Nanobody design against a Ligilactobacillus SMODS-associated and fused to various effectors domain-containing protein

Target sequence: MERLKLGGVAGRHEIPEVVGFVLDKVEDPGNINKITADVIASLDKQDLSQGLDLYVTGLTSVTVAVIKYCFDNHIPLTCFHFDVITKTYIPQVVL

Starting nanobody, numbered sequentially along the chain as the target is: QVQLQESGGGLVQAGGSLRLSCAASGNLASLGYVGWYRQAPGKEREFVAAIDNGGSAYYADSVKGRFTISRDNAKNTVYLQMNSLKPEDTAVYYCASVQFKYWGQGTQVTVSS

Co-folded model of the target and the binder:
């Protein structure tokens, strides 16, 4: 079974590795409770039985909410960070 | 295996209150996020609220300020206090630990105008 590959927040740059994004946009970056609720609602629609590969894009608060969700639901998580020098995504095993 | 059972639904007039209960047959603390979802006739099931093991609660915009989710680990129960109910809150309400695929059977809430 394949791990689900998602970007954090959709933006201008395509990420060929992902099949979608956790959130399409964030209207109020300061509304942390809403961001967290929206992340929960988004990930609840996904089959995460094989874990999640998160391609870190967009706001740090979205990344934090994804990490907490995966921690609380016992979901293996790897975060991928774009390296501008190599132009590749570098894995960080989190959970 | 954990089983979830909702109770506390019923018929209430707009502006009224109801308290839903979600009793777990196993260790509630092992379930991660526990949430409430609702489904009105002809509509998709939608997220209402979730609570984590530490007691932090998160709400859909449509219910924030009116609904309160809480948990009592000693009673293995999650609650949804619903105040200022509106006809658009009419739905079957489910409690769930979605990623562990545990769902209750649902309890009907009907809010009359």
């Amino acid at each position: 079974m394949e791990r689900l590959k998602l970007g954090g927040v959709a933006g201008r740059h395509e990420i060929p590795e992902v099949v979608g994004f956790v959130l399409d946009k964030v209207e109020d970056p300061g509304n942390i409770n809403k961001i967290t609720a929206d992340v929960i609602a988004s990930l609840d629609k996904q089959d995460l039985s094989q874990g999640l590969d998160l391609y870190v894009t967009g706001l740090t608060s979205v990344t934090v909410a994804v990490i907490k969700y995966c921690f609380d639901n016992h979901i293996p998580l790897t975060c991928f960070h774009f390296d501008v020098i190599t132009k590749t995504y570098i894995p960080q095993v989190v959970l | 295996q954990v089983q979830l059972q909702e109770s506390g639904g019923g018929l209430v007039q707009a502006g009224g209150s109801l308290r839903l209960s979600c009793a777990a047959s196993g260790n509630l603390a092992s379930l991660g996020y526990v949430g409430w979802y609702r489904q009105a006739p002809g509509k998709e099931r939608e997220f209402v609220a979730a609570i984590d093991n530490g007691g932090s609660a998160y709400y859909a915009d449509s219910v924030k300020g009116r609904f309160t989710i809480s948990r009592d680990n000693a009673k293995n129960t999650v609650y949804l206090q619903m105040n200022s109910l509106k006809p658009e809150d009419t739905a079957v309400y489910y409690c769930a630990s979605v990623q562990f695929k545990y769902w209750g059977q649902g309890t009907q809430v009907t809010v009359s105008s």

All structures and binding effects described here are computed predictions, not measurements.

1. Binder Tyr59, in CDR2, only grazes Ala37 on a target helix. What does Y59P do to the starting design? Prediction: The variant is more likely to bind, by the model, and becomes the reference, the design on which further replacements are made and judged. Pro59 also just grazes Ala37, so contacts do not explain the gain. Proline's restriction of the backbone may play a part.

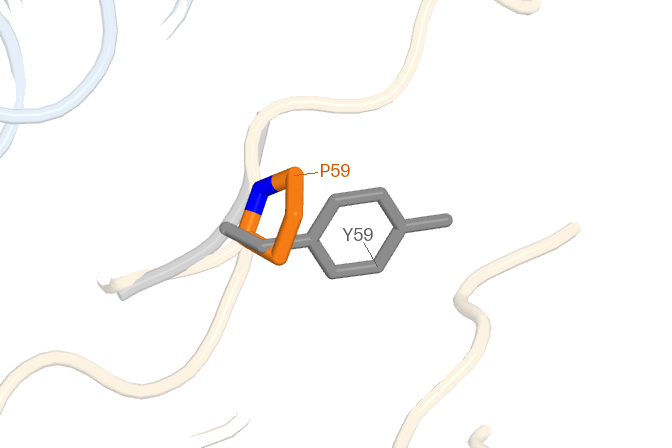
Y59P, with the old side chain gray and the new one orange; target residues, blue in the close-ups, are too distant to be drawn here. The close-ups each come from a single predicted structure, whose polar contacts are dashed; the text follows the consensus of the predictions, so the two can differ.

2. Binder Tyr33 in CDR1 packs against target Ile40, Tyr69 and Asp72, and Val98 in CDR3 rests on target Asp44. How do Y33L and V98P fare together? Prediction: The pair is expected to help, and both enter the reference. Leu33 keeps Ile40 and Tyr69 but gives up Asp72, while Pro98 still meets Asp44. Leucine may suit this nonpolar patch, and proline may steady CDR3, but their contributions cannot be separated.

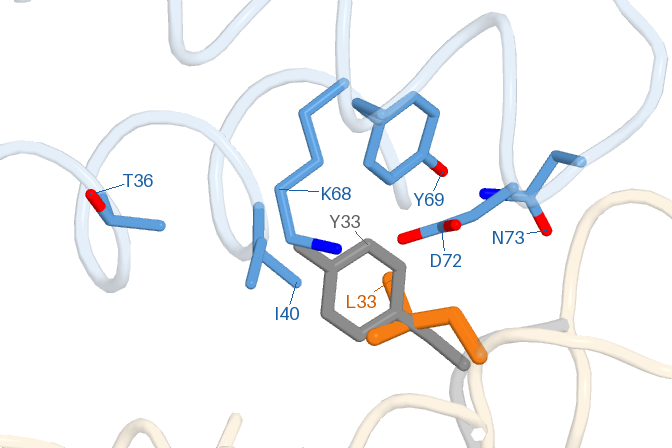
Y33L among target Ile40, Tyr69, Asp72 and their neighbors.

3. Binder Gln99 in CDR3 hydrogen-bonds to target Tyr69 and the backbone of Leu43 and Gln46, and packs against Leu48, Tyr69, Asn73 and Ile75. What follows from Q99W? Prediction: This replacement is predicted to be very harmful, and the reference stands. The model cannot place the variant with confidence. A bulky indole probably fits poorly where a slender amide reaches the target's backbone, and it cannot make the same set of hydrogen bonds.

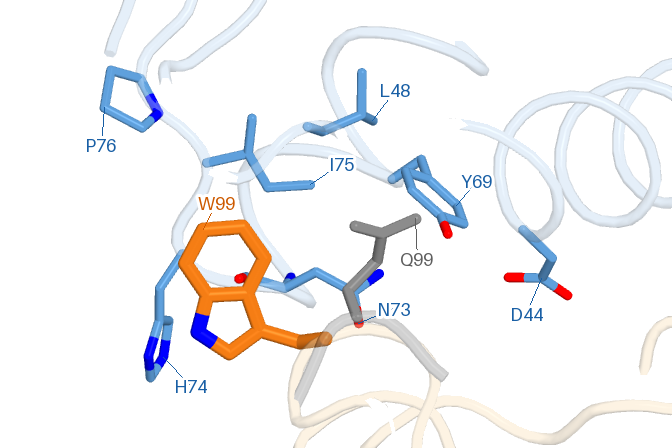
Q99W overlaid on the reference pose, near target Leu48, Tyr69, Asn73 and Ile75.

4. Binder Leu33 lies against target Ile40 and Tyr69, and Pro98 against Asp44. What is the effect of L33I with P98T? Prediction: The variant is predicted to bind far more weakly and is dropped. Ile33 trades its nonpolar partners for Asp72. Thr98 touches Asp44 and Tyr69 and hydrogen-bonds to Asn73, but binder Gln99 stops packing on Tyr69 and Asn73, and binder Phe100 loses Asn73. The new hydrogen bond apparently cannot make up for the disturbed packing around it.

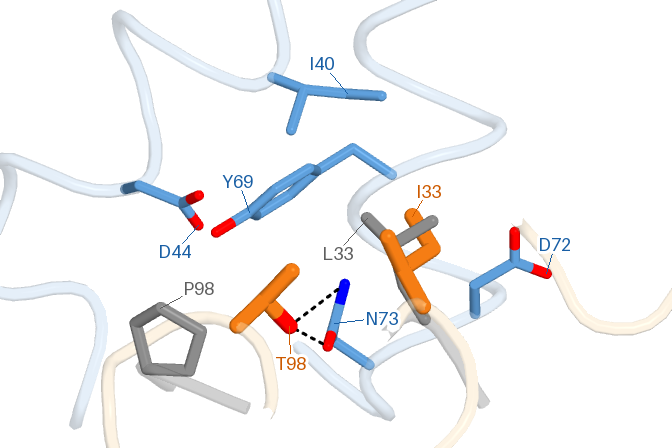
L33I and P98T beside target Ile40, Asp44, Tyr69, Asp72 and Asn73.

5. Binder Asp52 in CDR2 forms a salt bridge with target Lys68, close to the like-charged Asp72. In CDR3, Pro98 touches target Asp44, and Phe100 packs on Asn73 and His74. What happens with D52L, P98F and F100H? Prediction: Binding is much less likely, by the model, so the reference is unchanged. No reliable pose emerges. Leucine cannot form the salt bridge, phenylalanine adds bulk at 98, and histidine makes 100 more polar; any of these could contribute.

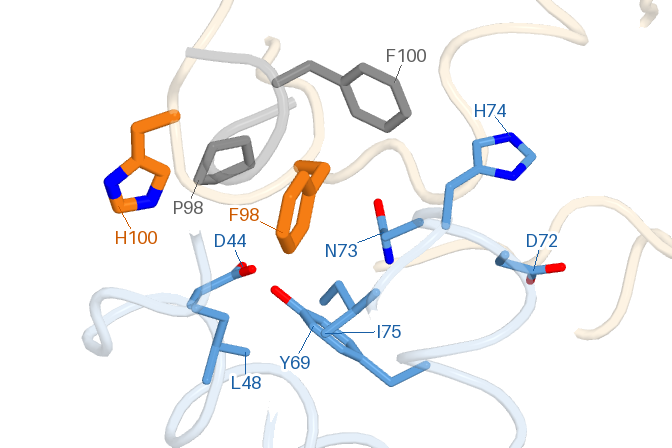
P98F and F100H near target Asp44, Tyr69, Asn73 and His74.

6. Binder Ala50 in CDR2 sits against target Ile40, Asp52 pairs with target Lys68, and Gln99 bonds to target Leu43, Gln46 and Tyr69. How does the design respond to A50K, D52K and Q99S? Prediction: The set is expected to hurt badly and is discarded. The binder's position becomes uncertain. Plausibly, Lys50 crowds a nonpolar contact, Lys52 repels Lys68 despite the nearby target Asp72, and serine is too short to reach glutamine's partners.

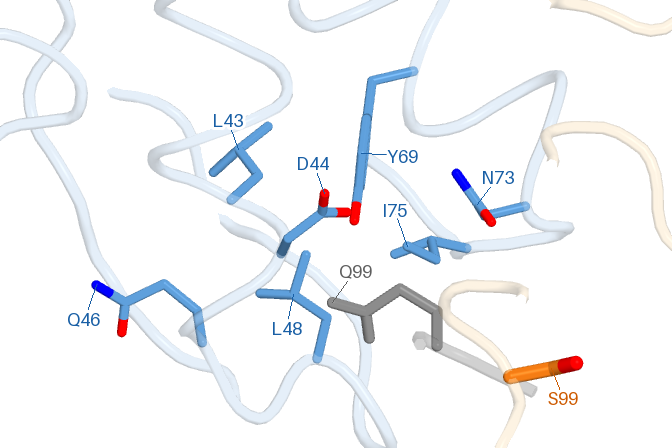
Q99S overlaid on the reference pose, with target Leu43, Gln46, Leu48 and Tyr69.

7. Binder Asp52 pairs with target Lys68, while Tyr58 in CDR2 lies along target Thr36, Ala37, Ile40 and Lys68. What comes of D52N and Y58F? Prediction: Much weaker binding is predicted, and neither replacement is kept. The model finds no dependable arrangement for the complex. Both side chains keep roughly their shape, which suggests that the lost charge, the lost hydroxyl or both matter.

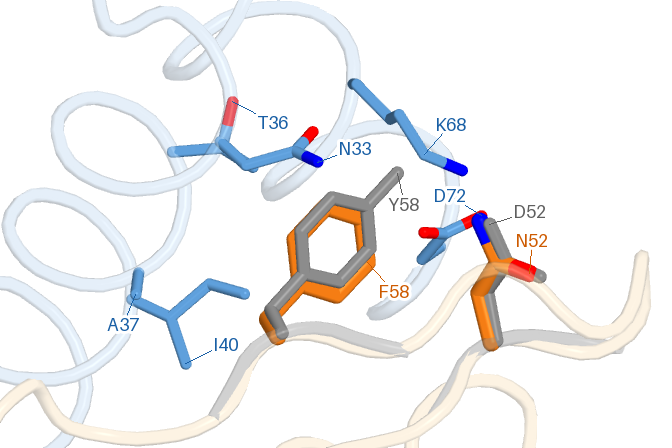
D52N and Y58F overlaid on the reference pose, near target Thr36, Ala37, Ile40 and Lys68.

8. Binder Ser30 in CDR1 brushes target His74, Ser97 in CDR3 brushes target Asn73, and Asp52 holds its salt bridge to Lys68. What do S30N, D52W and S97Q do? Prediction: Together they are predicted to be harmful, though less so than the preceding set, and the reference stays. Asn30 has no lasting contact. Trp52 packs on Ile40, Lys68 and Asp72, Gln97 hydrogen-bonds to Asn73, and binder Tyr58 gains target Asn33. These additions may only partly offset the missing salt bridge.

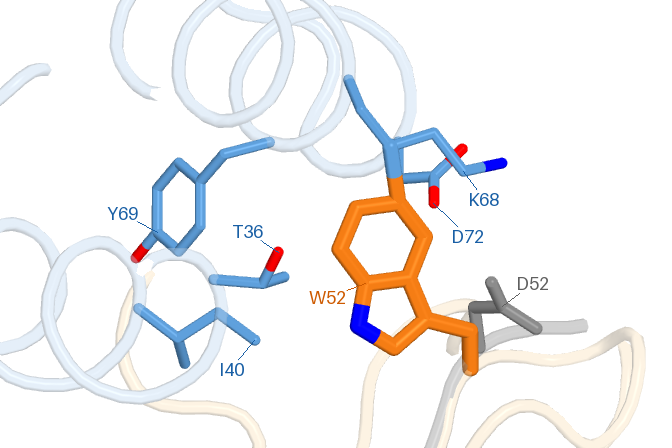
D52W among target Thr36, Ile40, Lys68, Tyr69 and Asp72.

9. In CDR1, binder Gly32 barely reaches target Asp72, and Val34 has no steady partner on the target. Pro59 grazes target Ala37. How do G32A, V34I and P59Y fare? Prediction: The variant is predicted to bind more tightly and becomes the reference, with tyrosine back at 59. Ala32 packs on Asp72, and binder Leu33 now does too. Ile34 makes no steady target contact, and Tyr59 only grazes Ala37. Alanine's methyl group may seat CDR1 more closely, although no single replacement can be credited.

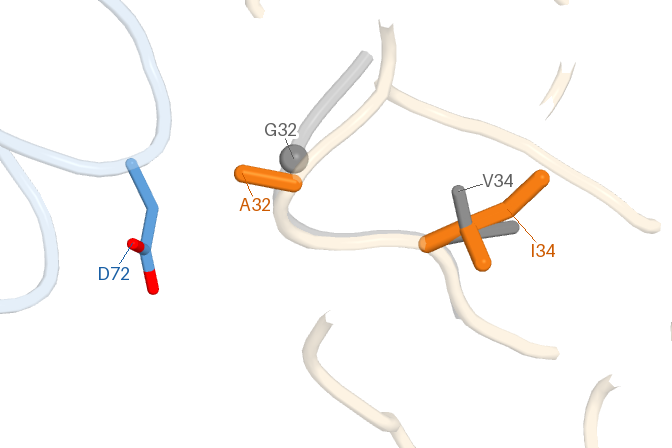
G32A and V34I, shown with target Asp72.

10. Binder Ala50 touches target Ile40, and Pro98 touches target Asp44. What is the result of A50Y with P98E? Prediction: The model makes this variant far less likely to bind, and it is set aside. It has no trustworthy pose. Tyrosine may be too large for the space beside Ile40, and glutamate would bring a negative charge up to Asp44.

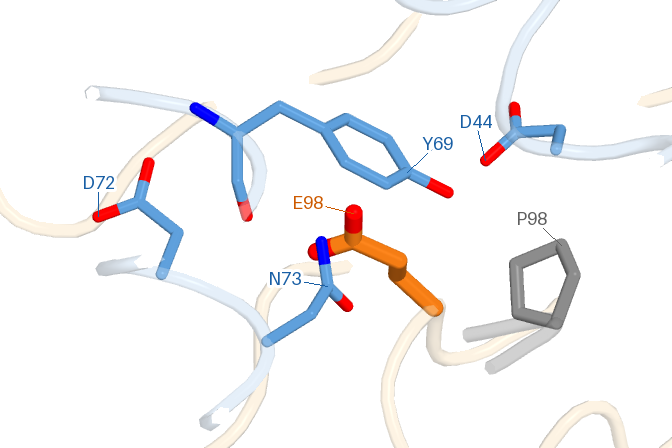
P98E overlaid on the reference pose, near target Asp44, Tyr69, Asp72 and Asn73.

11. Binder Ala32 packs against target Asp72, while Gly54 in CDR2 has no consistent target contact. What do A32G and G54S change? Prediction: The pair is expected to hurt, so the reference keeps Ala32 and Gly54. Gly32 only skims Asp72, and Ser54 gains no steady partner. With trial 9, this supports a useful role for the methyl group at 32, though serine could also disturb the CDR2 turn.

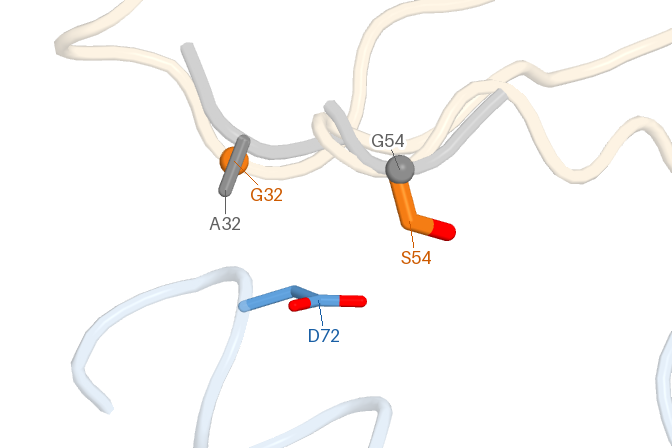
A32G and G54S, shown with target Asp72.

12. Binder Gln99 combines packing on target Leu48, Tyr69, Asn73 and Ile75 with hydrogen bonds to Leu43, Gln46 and Tyr69. How does Q99I compare? Prediction: A large loss of binding is predicted, and glutamine stays. Ile99 still packs on Leu48, Asn73 and Ile75, but the hydrogen bonds and the Tyr69 contact disappear. Binder Leu33 also loses Asp72, and binder Phe100 loses His74. Nonpolar packing alone seems insufficient in a site that offers polar backbone groups.

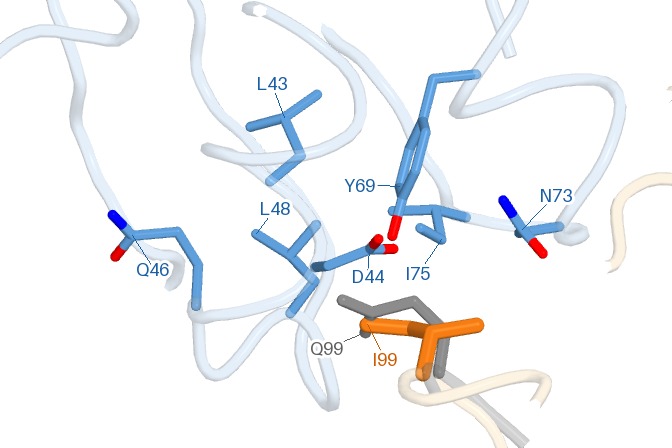
Q99I among target Leu43, Gln46, Leu48, Tyr69, Asn73 and Ile75.

13. Binder Ala32 meets target Asp72, Tyr58 covers target Thr36, Ala37 and Ile40, and Gln99 bonds to target Leu43, Gln46 and Tyr69. What follows from A32R, Y58S and Q99W? Prediction: The combination is predicted to be strongly harmful and is not adopted. Its placement on the target is unresolved. Q99W alone gave a similar result in trial 3, so little can be learned about arginine near Asp72 or the loss of the ring at 58.

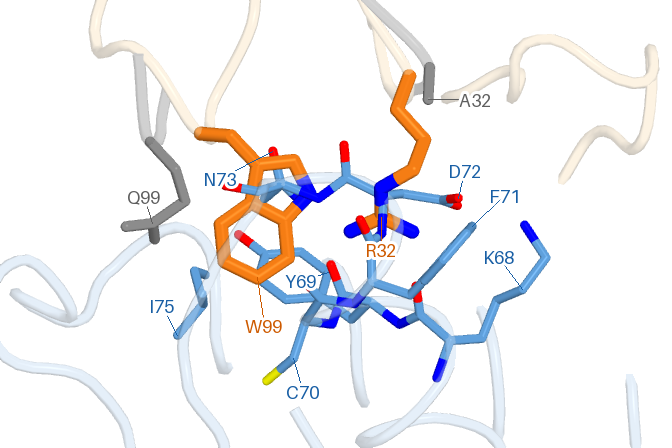
A32R and Q99W overlaid on the reference pose, near target Tyr69, Asp72, Asn73 and Ile75.

14. Binder Leu33 packs on target Ile40, Tyr69 and Asp72, and Tyr59 lightly touches target Ala37. What happens with L33F and Y59F? Prediction: This design is expected to bind much more weakly, leaving the reference in place. Phe33 keeps Ile40 but exchanges Tyr69 and Asp72 for Asn73. Binder Ala50 loses Ile40, and Pro98 loses Asp44. Since Phe59 grazes Ala37 as before, the ring at 33 is the likelier cause. Tyrosine there did reach Tyr69, so ring size alone is an incomplete explanation.

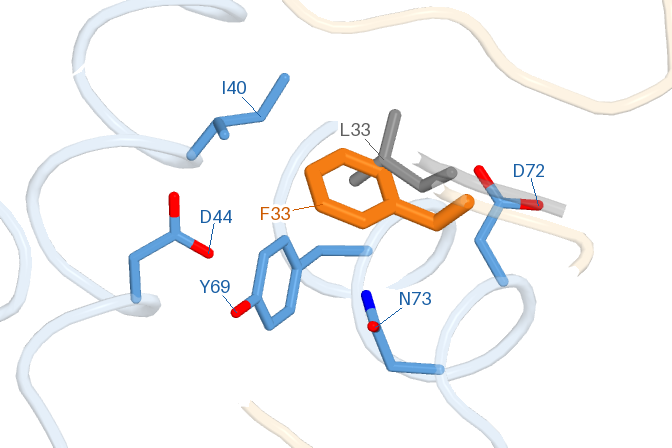
L33F beside target Ile40, Asp44, Tyr69, Asp72 and Asn73.

15. Binder Pro98 rests on target Asp44, Gln99 reaches the backbone of target Leu43 and Gln46, and Phe100 lies on target Asn73 and His74. What do P98R, Q99N and F100L do to this stretch of CDR3? Prediction: They are expected to hurt greatly, and none is carried forward. Arg98 takes over glutamine's site, hydrogen-bonding to Tyr69 and the backbone of Leu43, Asp44 and Gln46, and packing on Leu48, Tyr69, Asn73 and Ile75. Asn99 retains only Asn73, and Leu100 has no stable contact. Refilling the site apparently does not compensate for rearranging the loop.

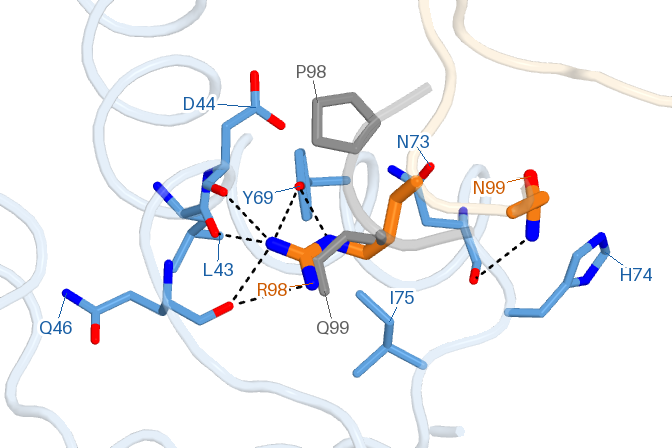
P98R and Q99N near target Leu43, Asp44, Gln46, Tyr69 and Asn73.

16. Binder Asp52 pairs with target Lys68, and Tyr58 packs along target Thr36, Ala37 and Ile40. How do D52W and Y58T fare? Prediction: By the model, the variant is much less likely to bind, and the reference holds. No convincing pose is found. Trp52 had a pose in trial 8, with Tyr58 present, so losing that ring may add to the cost of losing the salt bridge. Other positions also differ between those trials.

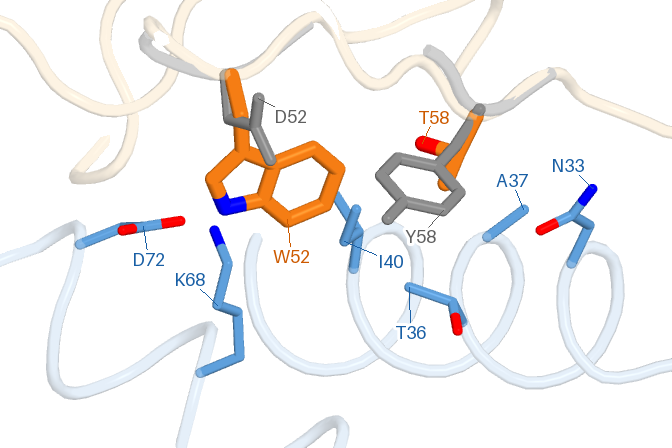
D52W and Y58T overlaid on the reference pose, near target Thr36, Ala37, Ile40 and Lys68.

17. Binder Ala32 touches target Asp72, Leu33 touches target Ile40, Tyr69 and Asp72, and Ala50 touches Ile40. What is the effect of A32S, L33T and A50E? Prediction: The set is predicted to be very harmful and is left behind. The model cannot settle on a binding position. All three replacements add polarity where nonpolar side chains pack, and a charge against Ile40 may be especially costly.

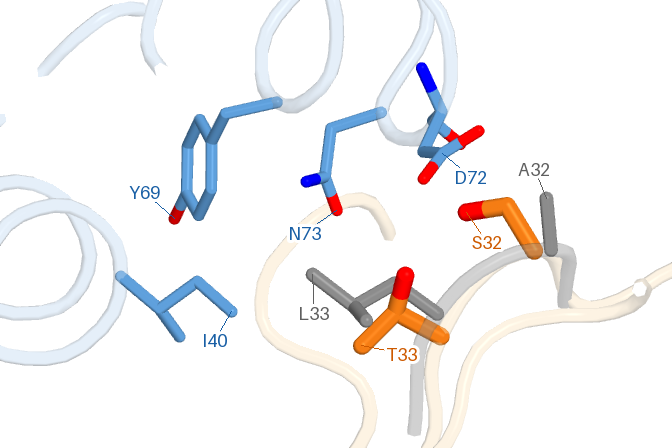
A32S and L33T overlaid on the reference pose, near target Ile40, Tyr69 and Asp72.

18. Binder Leu33 spans target Ile40, Tyr69 and Asp72, while Pro98 contacts target Asp44. What comes of L33I with P98L? Prediction: Far weaker binding is expected, so the reference remains. The binder shifts, leaving Ile33 barely on Ile40 and Leu98 without a steady partner. Binder Ala50 loses Ile40, Asp61 stops packing on target Lys34, and Asp52 moves away from Asp72. As in trial 4, isoleucine's branch near the backbone may fit poorly, but both trials also remove Pro98.

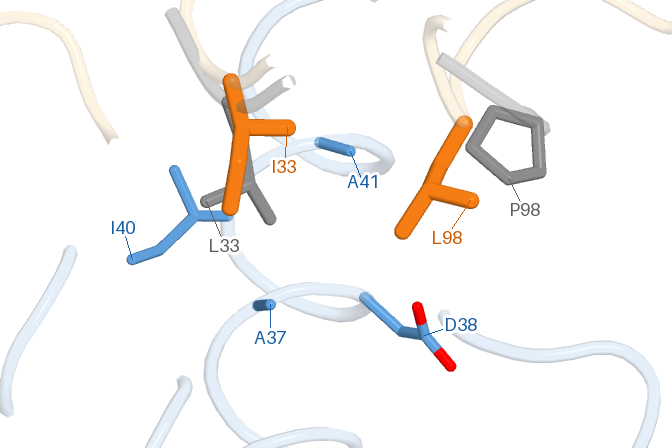
L33I and P98L, with the reference binder laid onto the variant's pose, near target Ala37, Asp38, Ile40 and Ala41.

19. Binder Asp52 lies near both target Lys68, its salt-bridge partner, and the negatively charged Asp72. What does D52N do alone? Prediction: This replacement is expected to hurt severely, and aspartate is retained. The pose shifts, Asn52 has no steady target contact, and binder Leu33 loses Asp72. Because asparagine is close to aspartate in size, the attraction to Lys68 probably outweighs any repulsion from Asp72. This replacement could by itself account for trial 7.

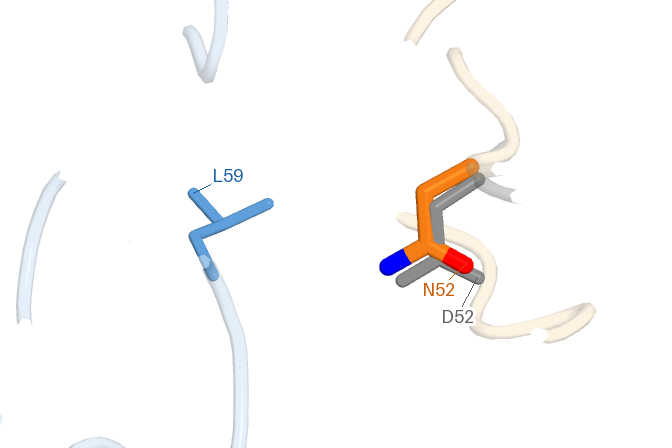
D52N, with the reference binder laid onto the variant's pose, and target Leu59.

The best design overall is the reference from trial 9. It differs from the start by G32A, Y33L, V34I and V98P, has a confidently modelled interface, and is predicted to be far more likely to bind.

Final sequence: QVQLQESGGGLVQAGGSLRLSCAASGNLASLALIGWYRQAPGKEREFVAAIDNGGSAYYADSVKGRFTISRDNAKNTVYLQMNSLKPEDTAVYYCASPQFKYWGQGTQVTVSS

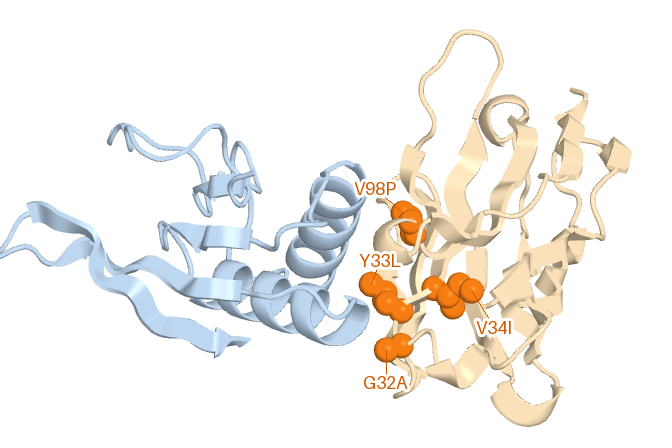
The final complex, with the target pale blue, the binder pale orange and the side chains that differ from the start as orange spheres.

The predictions favor a binder that pairs close packing on the target's helices with well-placed polar groups. The clearest preferences, each supported by single replacements, are glutamine at binder position 99, whose amide reaches target Tyr69 and the backbone of Leu43 and Gln46, and a negative aspartate at 52, facing target Lys68.

Around these, the model favors alanine at 32 against target Asp72, leucine at 33 against Ile40 and Tyr69, a small alanine at 50 against Ile40, and proline at 98 beside Asp44. Aromatic rings are retained at 58, along target Thr36, Ala37 and Ile40, and at 100, on Asn73 and His74. These preferences are less certain because they come from combined replacements. In the binder's framework, Tyr37 hydrogen-bonds to target Asp44, Phe47 packs on Ala37, Ile40 and Ala41, and Asp61 forms a salt bridge with Lys34, though none was varied. Binder Ile34 comes with the best design but has no steady target contact, and position 59 appears tolerant.

The predictions argue against removing the charge at 52 or putting bulky or purely nonpolar side chains at 99. More tentatively, they disfavor large or charged residues at 50, isoleucine, threonine or phenylalanine at 33, and giving up Pro98. New contacts are not expected to help when they come at the cost of the salt bridge or the fit of CDR3.